A binder of this site must accommodate exposed hydrophobic side chains set among polar and positively charged ones, covering the former while replacing the hydrogen bonds that the latter make with water. The target is a PH domain-containing protein from Trichoplax, and the binder is an antibody Fv. All structures and binding effects described here are computed, not measured.

Target sequence: MEESGNSHKEGWLYKRHSNFVAHKWKKLWFRLKDTKLYYGESEQDLIKSLELEGCELAESSIDKKEFCFCIKPHKSKRIYYIHACNRDDQNEWMQAICFAKATGNTTDQSQACIIQ

Starting design: VH: EVQLVESGPALVKPTQTLTLTCSFSGFSLEDYGVAVSWIRQPPGKALEWLALIFHEDGKTYITYSSSLKTRLTISKDTSKSQVVLTMTNMDPVDTATYYCARNIHNEEQDSSWADLWGRGTLVTVSS VL: QPVLTQPPSASGTPGQRVTISCSGSSSNIGSYHVSWYQQVPGTAPKLLIYGNNNRPSGVPDRFSGSKSATSASLAISGLQSEDEADYYCAARDISGTVSNVFGGGTKLTVL

Structure prediction before any mutation:
Amino acid sequence: MEESGNSHKEGWLYKRHSNFVAHKWKKLWFRLKDTKLYYGESEQDLIKSLELEGCELAESSIDKKEFCFCIKPHKSKRIYYIHACNRDDQNEWMQAICFAKATGNTTDQSQACIIQ
Amino acid sequence: EVQLVESGPALVKPTQTLTLTCSFSGFSLEDYGVAVSWIRQPPGKALEWLALIFHEDGKTYITYSSSLKTRLTISKDTSKSQVVLTMTNMDPVDTATYYCARNIHNEEQDSSWADLWGRGTLVTVSS
Amino acid sequence: QPVLTQPPSASGTPGQRVTISCSGSSSNIGSYHVSWYQQVPGTAPKLLIYGNNNRPSGVPDRFSGSKSATSASLAISGLQSEDEADYYCAARDISGTVSNVFGGGTKLTVL
């Protein structure tokens, strides 16, 4: 049916959440399916999502967090900051997101998904 | 329609406690990235921020002006769409127009702004 | 003394460009976005600029904002008589407990 690994990936990540007095990194379950990244408090409660098609994806050093990356959805001023548990996990997530953000542009080289 | 309206006494005697209510409609304090704040303005003088209250993950959060913290209490009643400010030991220098405002938070910059203001209510502190 | 410093007054003639400065520190403007409010005498403040340089719906494009280091500036081009008002900058401040701070305000007179 759908490709494993590139069209579906899920697991725990930490997402930066900020409010009127402070910011914190909140542990959330993420599920990548097709061009959407779903997330929530648990794998049974994924009530939020963001569209990956045409997004900007980059590594980030915000808050001096290791294994951090950011996603800026297309036509949005909001930037999502996410960090993984280790470098390999970060690379796997960024690679999966990079493939998902491709809009079907057949002139995209695989290097269009080069992270960093 | 999104609105905020301040209500409370127009006249307060020195040493009395002022209680002001902000009644709002068209949004909820349980909405993401939303807060209510109080600001005052003495006649002919600058705006002075007093307090801010918001809701997140089942908890209520509050911050106060450091210079007035010991005199201020802010609370909310989400079911009534109201925020209440109490200020103790009023003095003639506290005569001002009191505003409530809706604040919006920007996650990227950890910043906020007051995108909607009430019309204000003048409180005079006089014998 | 306000944490954010603005000139107490400014003036211009119709059609001219005027600017209003707002000086802060690394604990506020240096770290956080600036917003600007217009207050016509006898009325409540109205949001004019947010996020340093964004205009909400209904604000004419002759109003613009900018930020550099710990200072911000509001510019009004094509000055009109209805622009006569008080103007306040604001930002989050973390020099103590987290708070919001306003500038002292600038009274703009259209001559």

Numbering is sequential along each chain. Initially, the target's F20 lies among heavy-chain A35, L52, F54, N103, H105 and S112 and light-chain R92, while acidic heavy-chain residues pair with the target's R16, K24 and R78. Each round modifies the best design so far, called the parent.

## Round 1: heavy-chain 56

Heavy-chain E56N amounts to a predicted downgrade in binding. In CDR-H2, the glutamate lies against the target's H17 and N19, hydrogen-bonds to both and forms a salt bridge with K24. The variant cannot be placed reliably, perhaps because asparagine lacks both the reach and the charge. E56 stays.

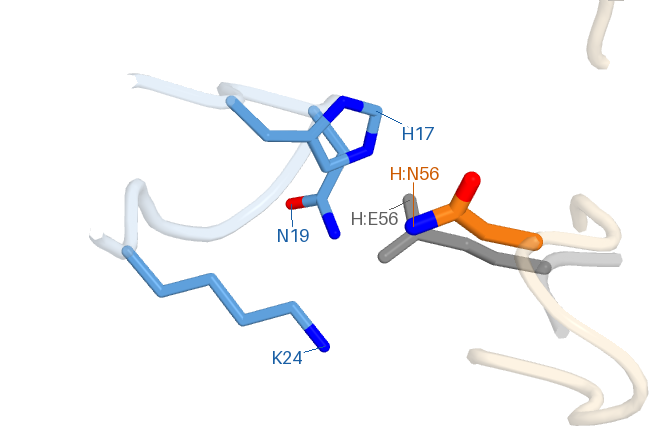
Heavy-chain E56N on the parent's pose, with the old side chain gray, the new one orange and the target's H17, N19 and K24 blue. Only one of the repeated predictions is pictured each time, with dashes for its possible hydrogen bonds; the description keeps to bonds found in a majority of the models.

## Round 2: heavy-chain 110

With heavy-chain D110H, predicted binding improves on the parent. This CDR-H3 aspartate forms a salt bridge with the target's R16 and a hydrogen bond with S18. Histidine instead hydrogen-bonds to R16 and D63 and rests against H23, a broader fit that may outweigh the lost charge pair. The swap is kept.

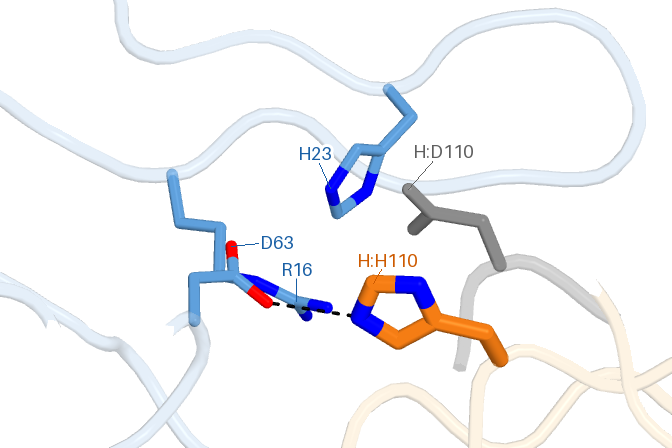
Heavy-chain D110H with the target's R16, H23 and D63.

## Round 3: heavy-chain 110

If heavy-chain H110N goes ahead, the variant is expected to roughly match the parent as a binder. Asparagine preserves the hydrogen bond to the target's R16 and the contact with H23, but misses D63. That bond and the ring therefore seem dispensable. The parent is unchanged.

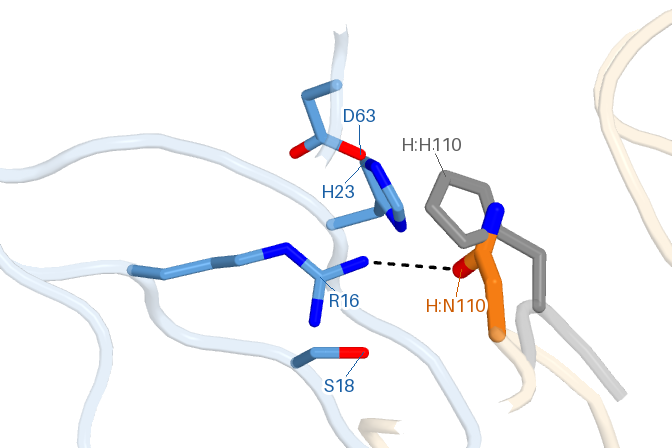
Heavy-chain H110N with the target's R16, S18, H23 and D63.

## Round 4: heavy-chain 103

On assessment, heavy-chain N103T underperforms the parent in predicted binding. Either residue touches the target's F20 from CDR-H3, so the direct contacts do not explain the decline. Threonine's branching may disturb the loop, and heavy-chain D57 also loses contact with the target's K48. N103 stays.

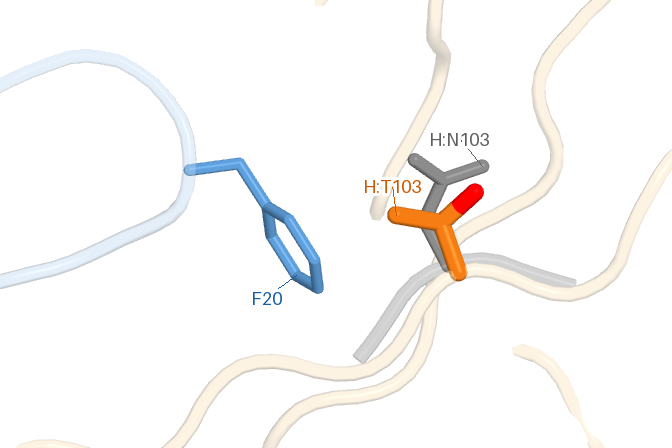
Heavy-chain N103T with the target's F20.

## Round 5: heavy-chain 56

Heavy-chain E56Y probably impairs binding severely, according to the prediction. The parent's glutamate still hydrogen-bonds to the target's H17 and N19, whereas tyrosine yields no dependable complex. Together with round 1, this suggests that a flexible carboxylate suits these partners better than a short amide or a bulky ring. The swap is dropped.

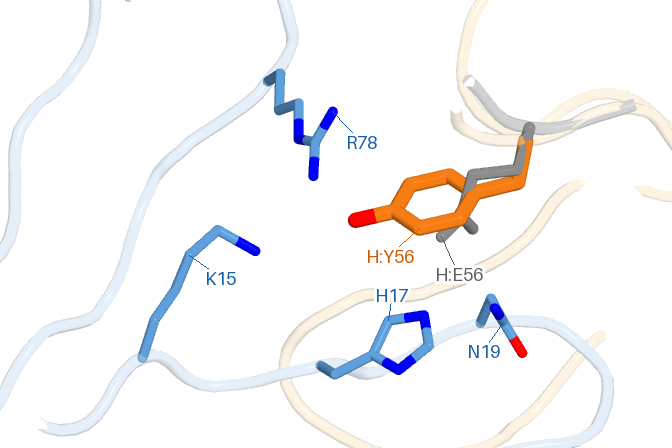
Heavy-chain E56Y on the parent's pose, with the target's K15, H17, N19 and R78.

## Round 6: heavy-chain 35, 103 and 107

Heavy-chain A35L, N103I and E107N together constitute a large predicted downgrade. In the parent, A35 of CDR-H1 and N103 flank the target's F20, while the backbone of E107 in CDR-H3 hydrogen-bonds to R16. The variant's binding mode is uncertain. Crowding around F20 is plausible, but no swap can be blamed individually, and none is kept.

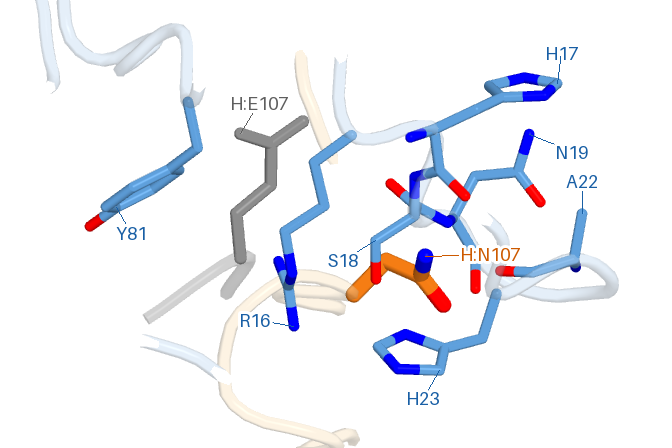
Heavy-chain E107N on the parent's pose, with the target's R16, H17, S18 and Y81.

## Round 7: heavy-chain 110

With heavy-chain H110L, predicted binding deteriorates. Leucine only grazes the target's R16, giving up histidine's hydrogen bonds to R16 and D63 and its contact with H23. Since histidine and asparagine perform alike, this polar patch appears to prefer a side chain capable of hydrogen bonding. The parent stands.

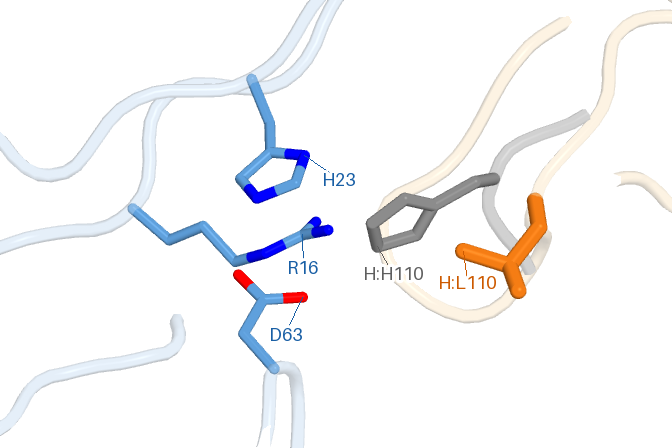
Heavy-chain H110L with the target's R16, H23 and D63.

## Round 8: heavy-chain 35, 107 and 108

If heavy-chain A35V, E107D and E108R go ahead, the parent is expected to be by far the better binder. A35 borders the target's F20, E107 bonds through its backbone to R16, and neighbouring E108 skims I62, I79 and Y81. No trustworthy pose emerges. Added bulk beside F20, a shortened acid or a positive charge near a basic surface could each contribute. All are discarded.

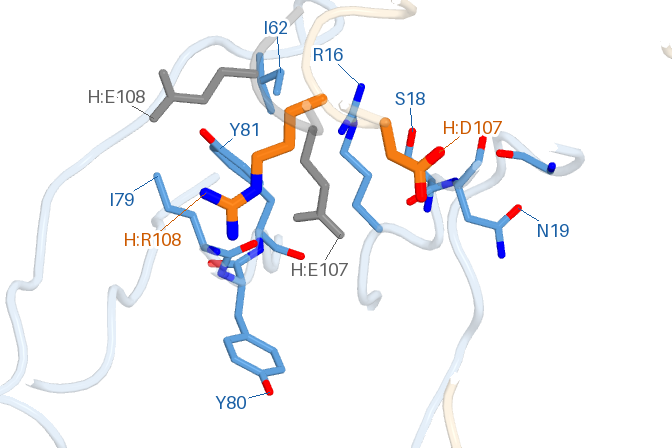
Heavy-chain E107D and E108R on the parent's pose, with the target's R16, I62, I79 and Y81.

## Round 9: heavy-chain 33

On assessment, heavy-chain G33L greatly outperforms the parent in predicted binding. Like glycine, leucine in this CDR-H1 position hardly reaches the target's F20. The changes lie elsewhere: heavy-chain Y32, H105 and the E107 backbone gain hydrogen bonds to the target's R78, N19 backbone and S18, respectively, although heavy-chain H110 releases the target's D63. Replacing a flexible glycine may steady the loop and so reseat its neighbours. The swap is kept.

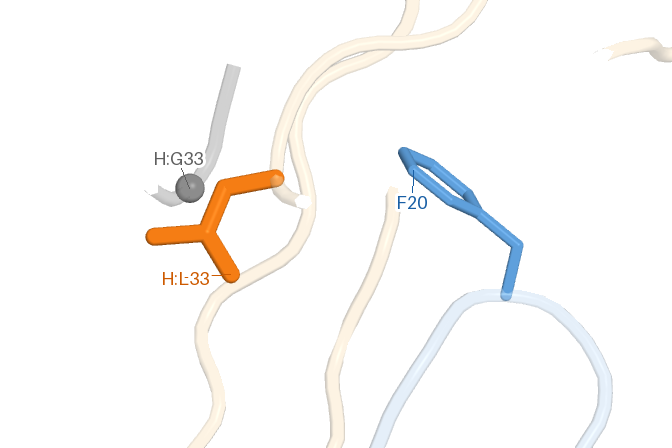
Heavy-chain G33L with the target's F20.

## Round 10: heavy-chain 108 and 110, light-chain 92

Heavy-chain E108L and H110L with light-chain R92M give a probable large impairment of computed binding. Heavy-chain 108 still touches the target's Y81 but loses its backbone bond to R16, and heavy-chain 110 no longer hydrogen-bonds to S18. In CDR-L3, methionine cannot reproduce arginine's bonds to the target's N19 and F20 backbone. Removing polar partners is the likely cost, though only H110L has been tried alone, on an earlier parent. None is kept.

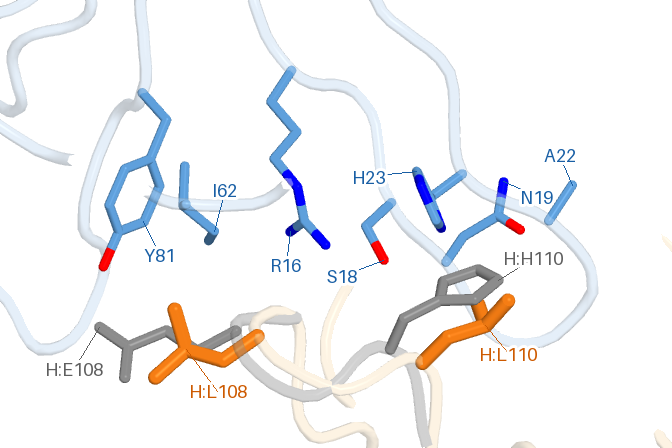
Heavy-chain H110L and E108L with the target's R16, S18, H23 and Y81.

## Round 11: heavy-chain 54, 104 and 108

Heavy-chain F54W, I104E and E108L amount to a steep predicted downgrade. In the parent, F54 of CDR-H2 covers the target's N19, F20 and V21, I104 of CDR-H3 brushes F20, and E108 contacts R16 and Y81. The variant has no well-defined placement. An oversized ring or a charge near F20 might be responsible, but the effects are inseparable. The parent stands.

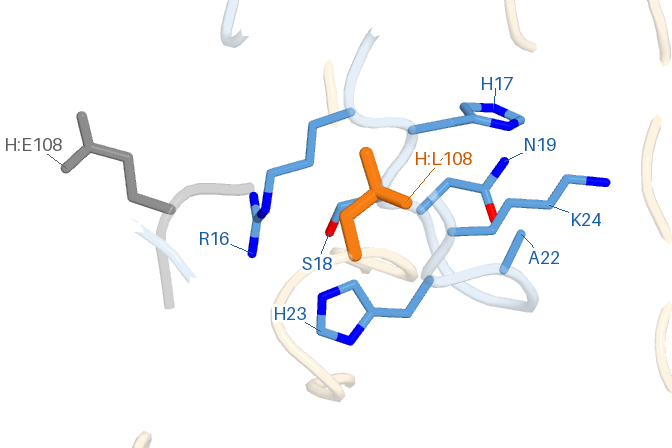
Heavy-chain E108L on the parent's pose, with the target's R16, H17, S18 and H23.

## Round 12: heavy-chain 33 and 108, light-chain 92

With heavy-chain L33T and E108N and light-chain R92K, predicted binding deteriorates sharply. Threonine, like leucine, scarcely meets the target's F20. Heavy-chain 108 exchanges the target's R16 and Y81 for I79 and the K77 backbone. The light-chain lysine bonds to the target's F20 backbone but lacks arginine's bond to N19 and its packing against F20. Heavy-chain Y32 also leaves the target's R78, suggesting a wider shift with no single identifiable cause. The swaps are dropped.

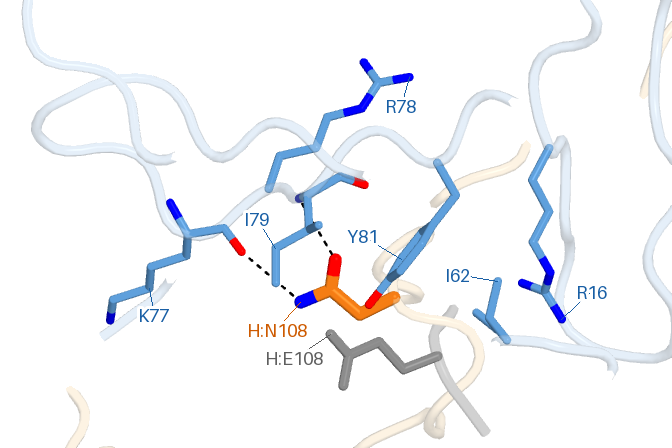
Heavy-chain E108N with the target's R16, K77, I79 and Y81.

## Round 13: heavy-chain 32, 52 and 110

If heavy-chain Y32F, L52F and H110N go ahead, the parent is predicted to be outperformed. F32 still lies against the target's R78, without tyrosine's hydrogen bond. In CDR-H2, F52 extends leucine's contact with the target's F20 to V21, while heavy-chain N110 hydrogen-bonds to the target's H23 as well as S18. Fuller hydrophobic coverage and better polar pairing may both help, but neither is isolated. All three are kept.

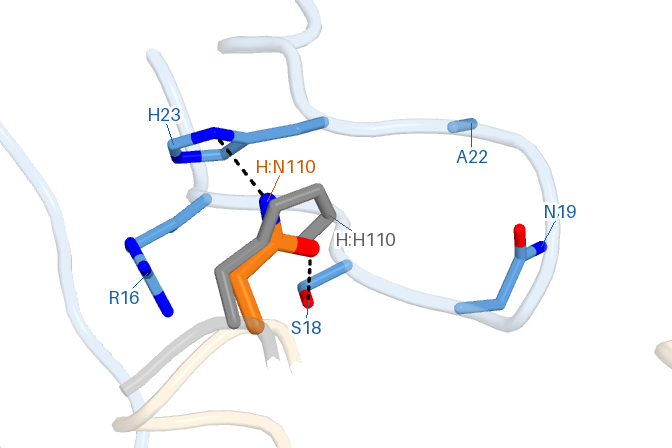
Heavy-chain H110N with the target's R16, S18 and H23.

## Round 14: heavy-chain 33

On assessment, heavy-chain L33N performs like the parent in predicted binding. Leucine now touches the target's N19, whereas asparagine only approaches S18 and F20, and heavy-chain H105 regains a bond to the target's S18 backbone. The benefit in round 9 may thus owe more to replacing glycine than to hydrophobic contact. L33 stays.

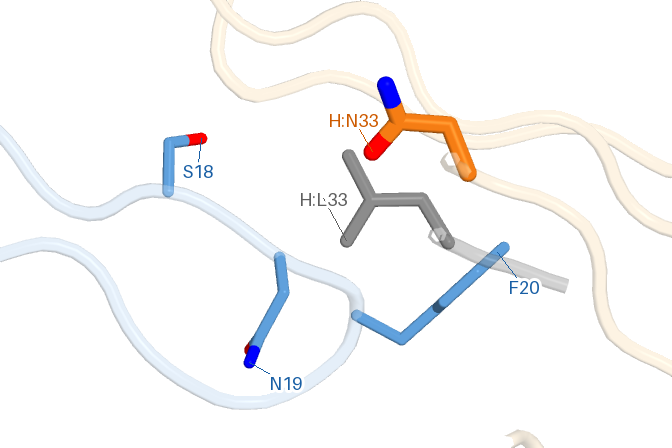
Heavy-chain L33N with the target's S18, N19 and F20.

## The final design and the site's preferences

The best design is that of round 13, carrying heavy-chain Y32F, G33L, L52F and D110N. Its modelled interface is well defined, and it is predicted to bind far better than the start.

Final design: VH: EVQLVESGPALVKPTQTLTLTCSFSGFSLEDFLVAVSWIRQPPGKALEWLAFIFHEDGKTYITYSSSLKTRLTISKDTSKSQVVLTMTNMDPVDTATYYCARNIHNEEQNSSWADLWGRGTLVTVSS VL: QPVLTQPPSASGTPGQRVTISCSGSSSNIGSYHVSWYQQVPGTAPKLLIYGNNNRPSGVPDRFSGSKSATSASLAISGLQSEDEADYYCAARDISGTVSNVFGGGTKLTVL

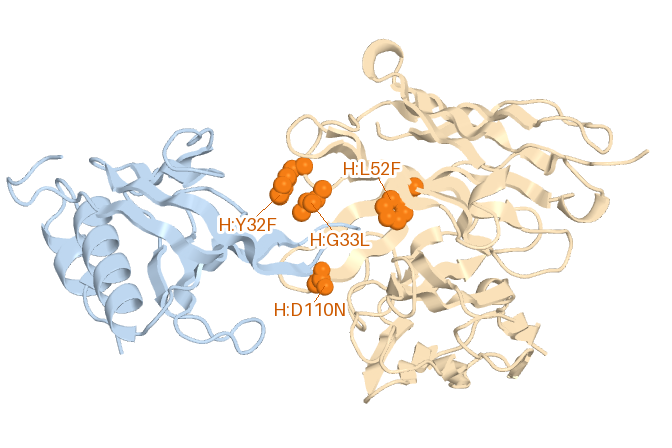
The final complex, with the target pale blue, the binder pale orange and the side chains differing from the start as orange spheres.

The predictions favor enclosing the target's F20 and V21 with aromatic residues at heavy-chain 52 and 54, while retaining small A35 and polar N103 on that chain. Around this core, they favor hydrogen-bonding partners: heavy-chain E56 for the target's H17 and N19, heavy-chain H105 for S18 and N19, and histidine or asparagine at heavy-chain 110 for the R16, S18 and H23 patch. Leucine or asparagine appears preferable to glycine at heavy-chain 33.

Heavy-chain E107 and E108 engage the target's R16 through their backbones, with E107 also pairing with R78, and light-chain R92 holds the target's N19 backbone. Retaining these is favored, though they are only ever changed in combinations. The clearest swaps to avoid, all on the heavy chain, are asparagine or tyrosine at 56, threonine at 103 and leucine at 110.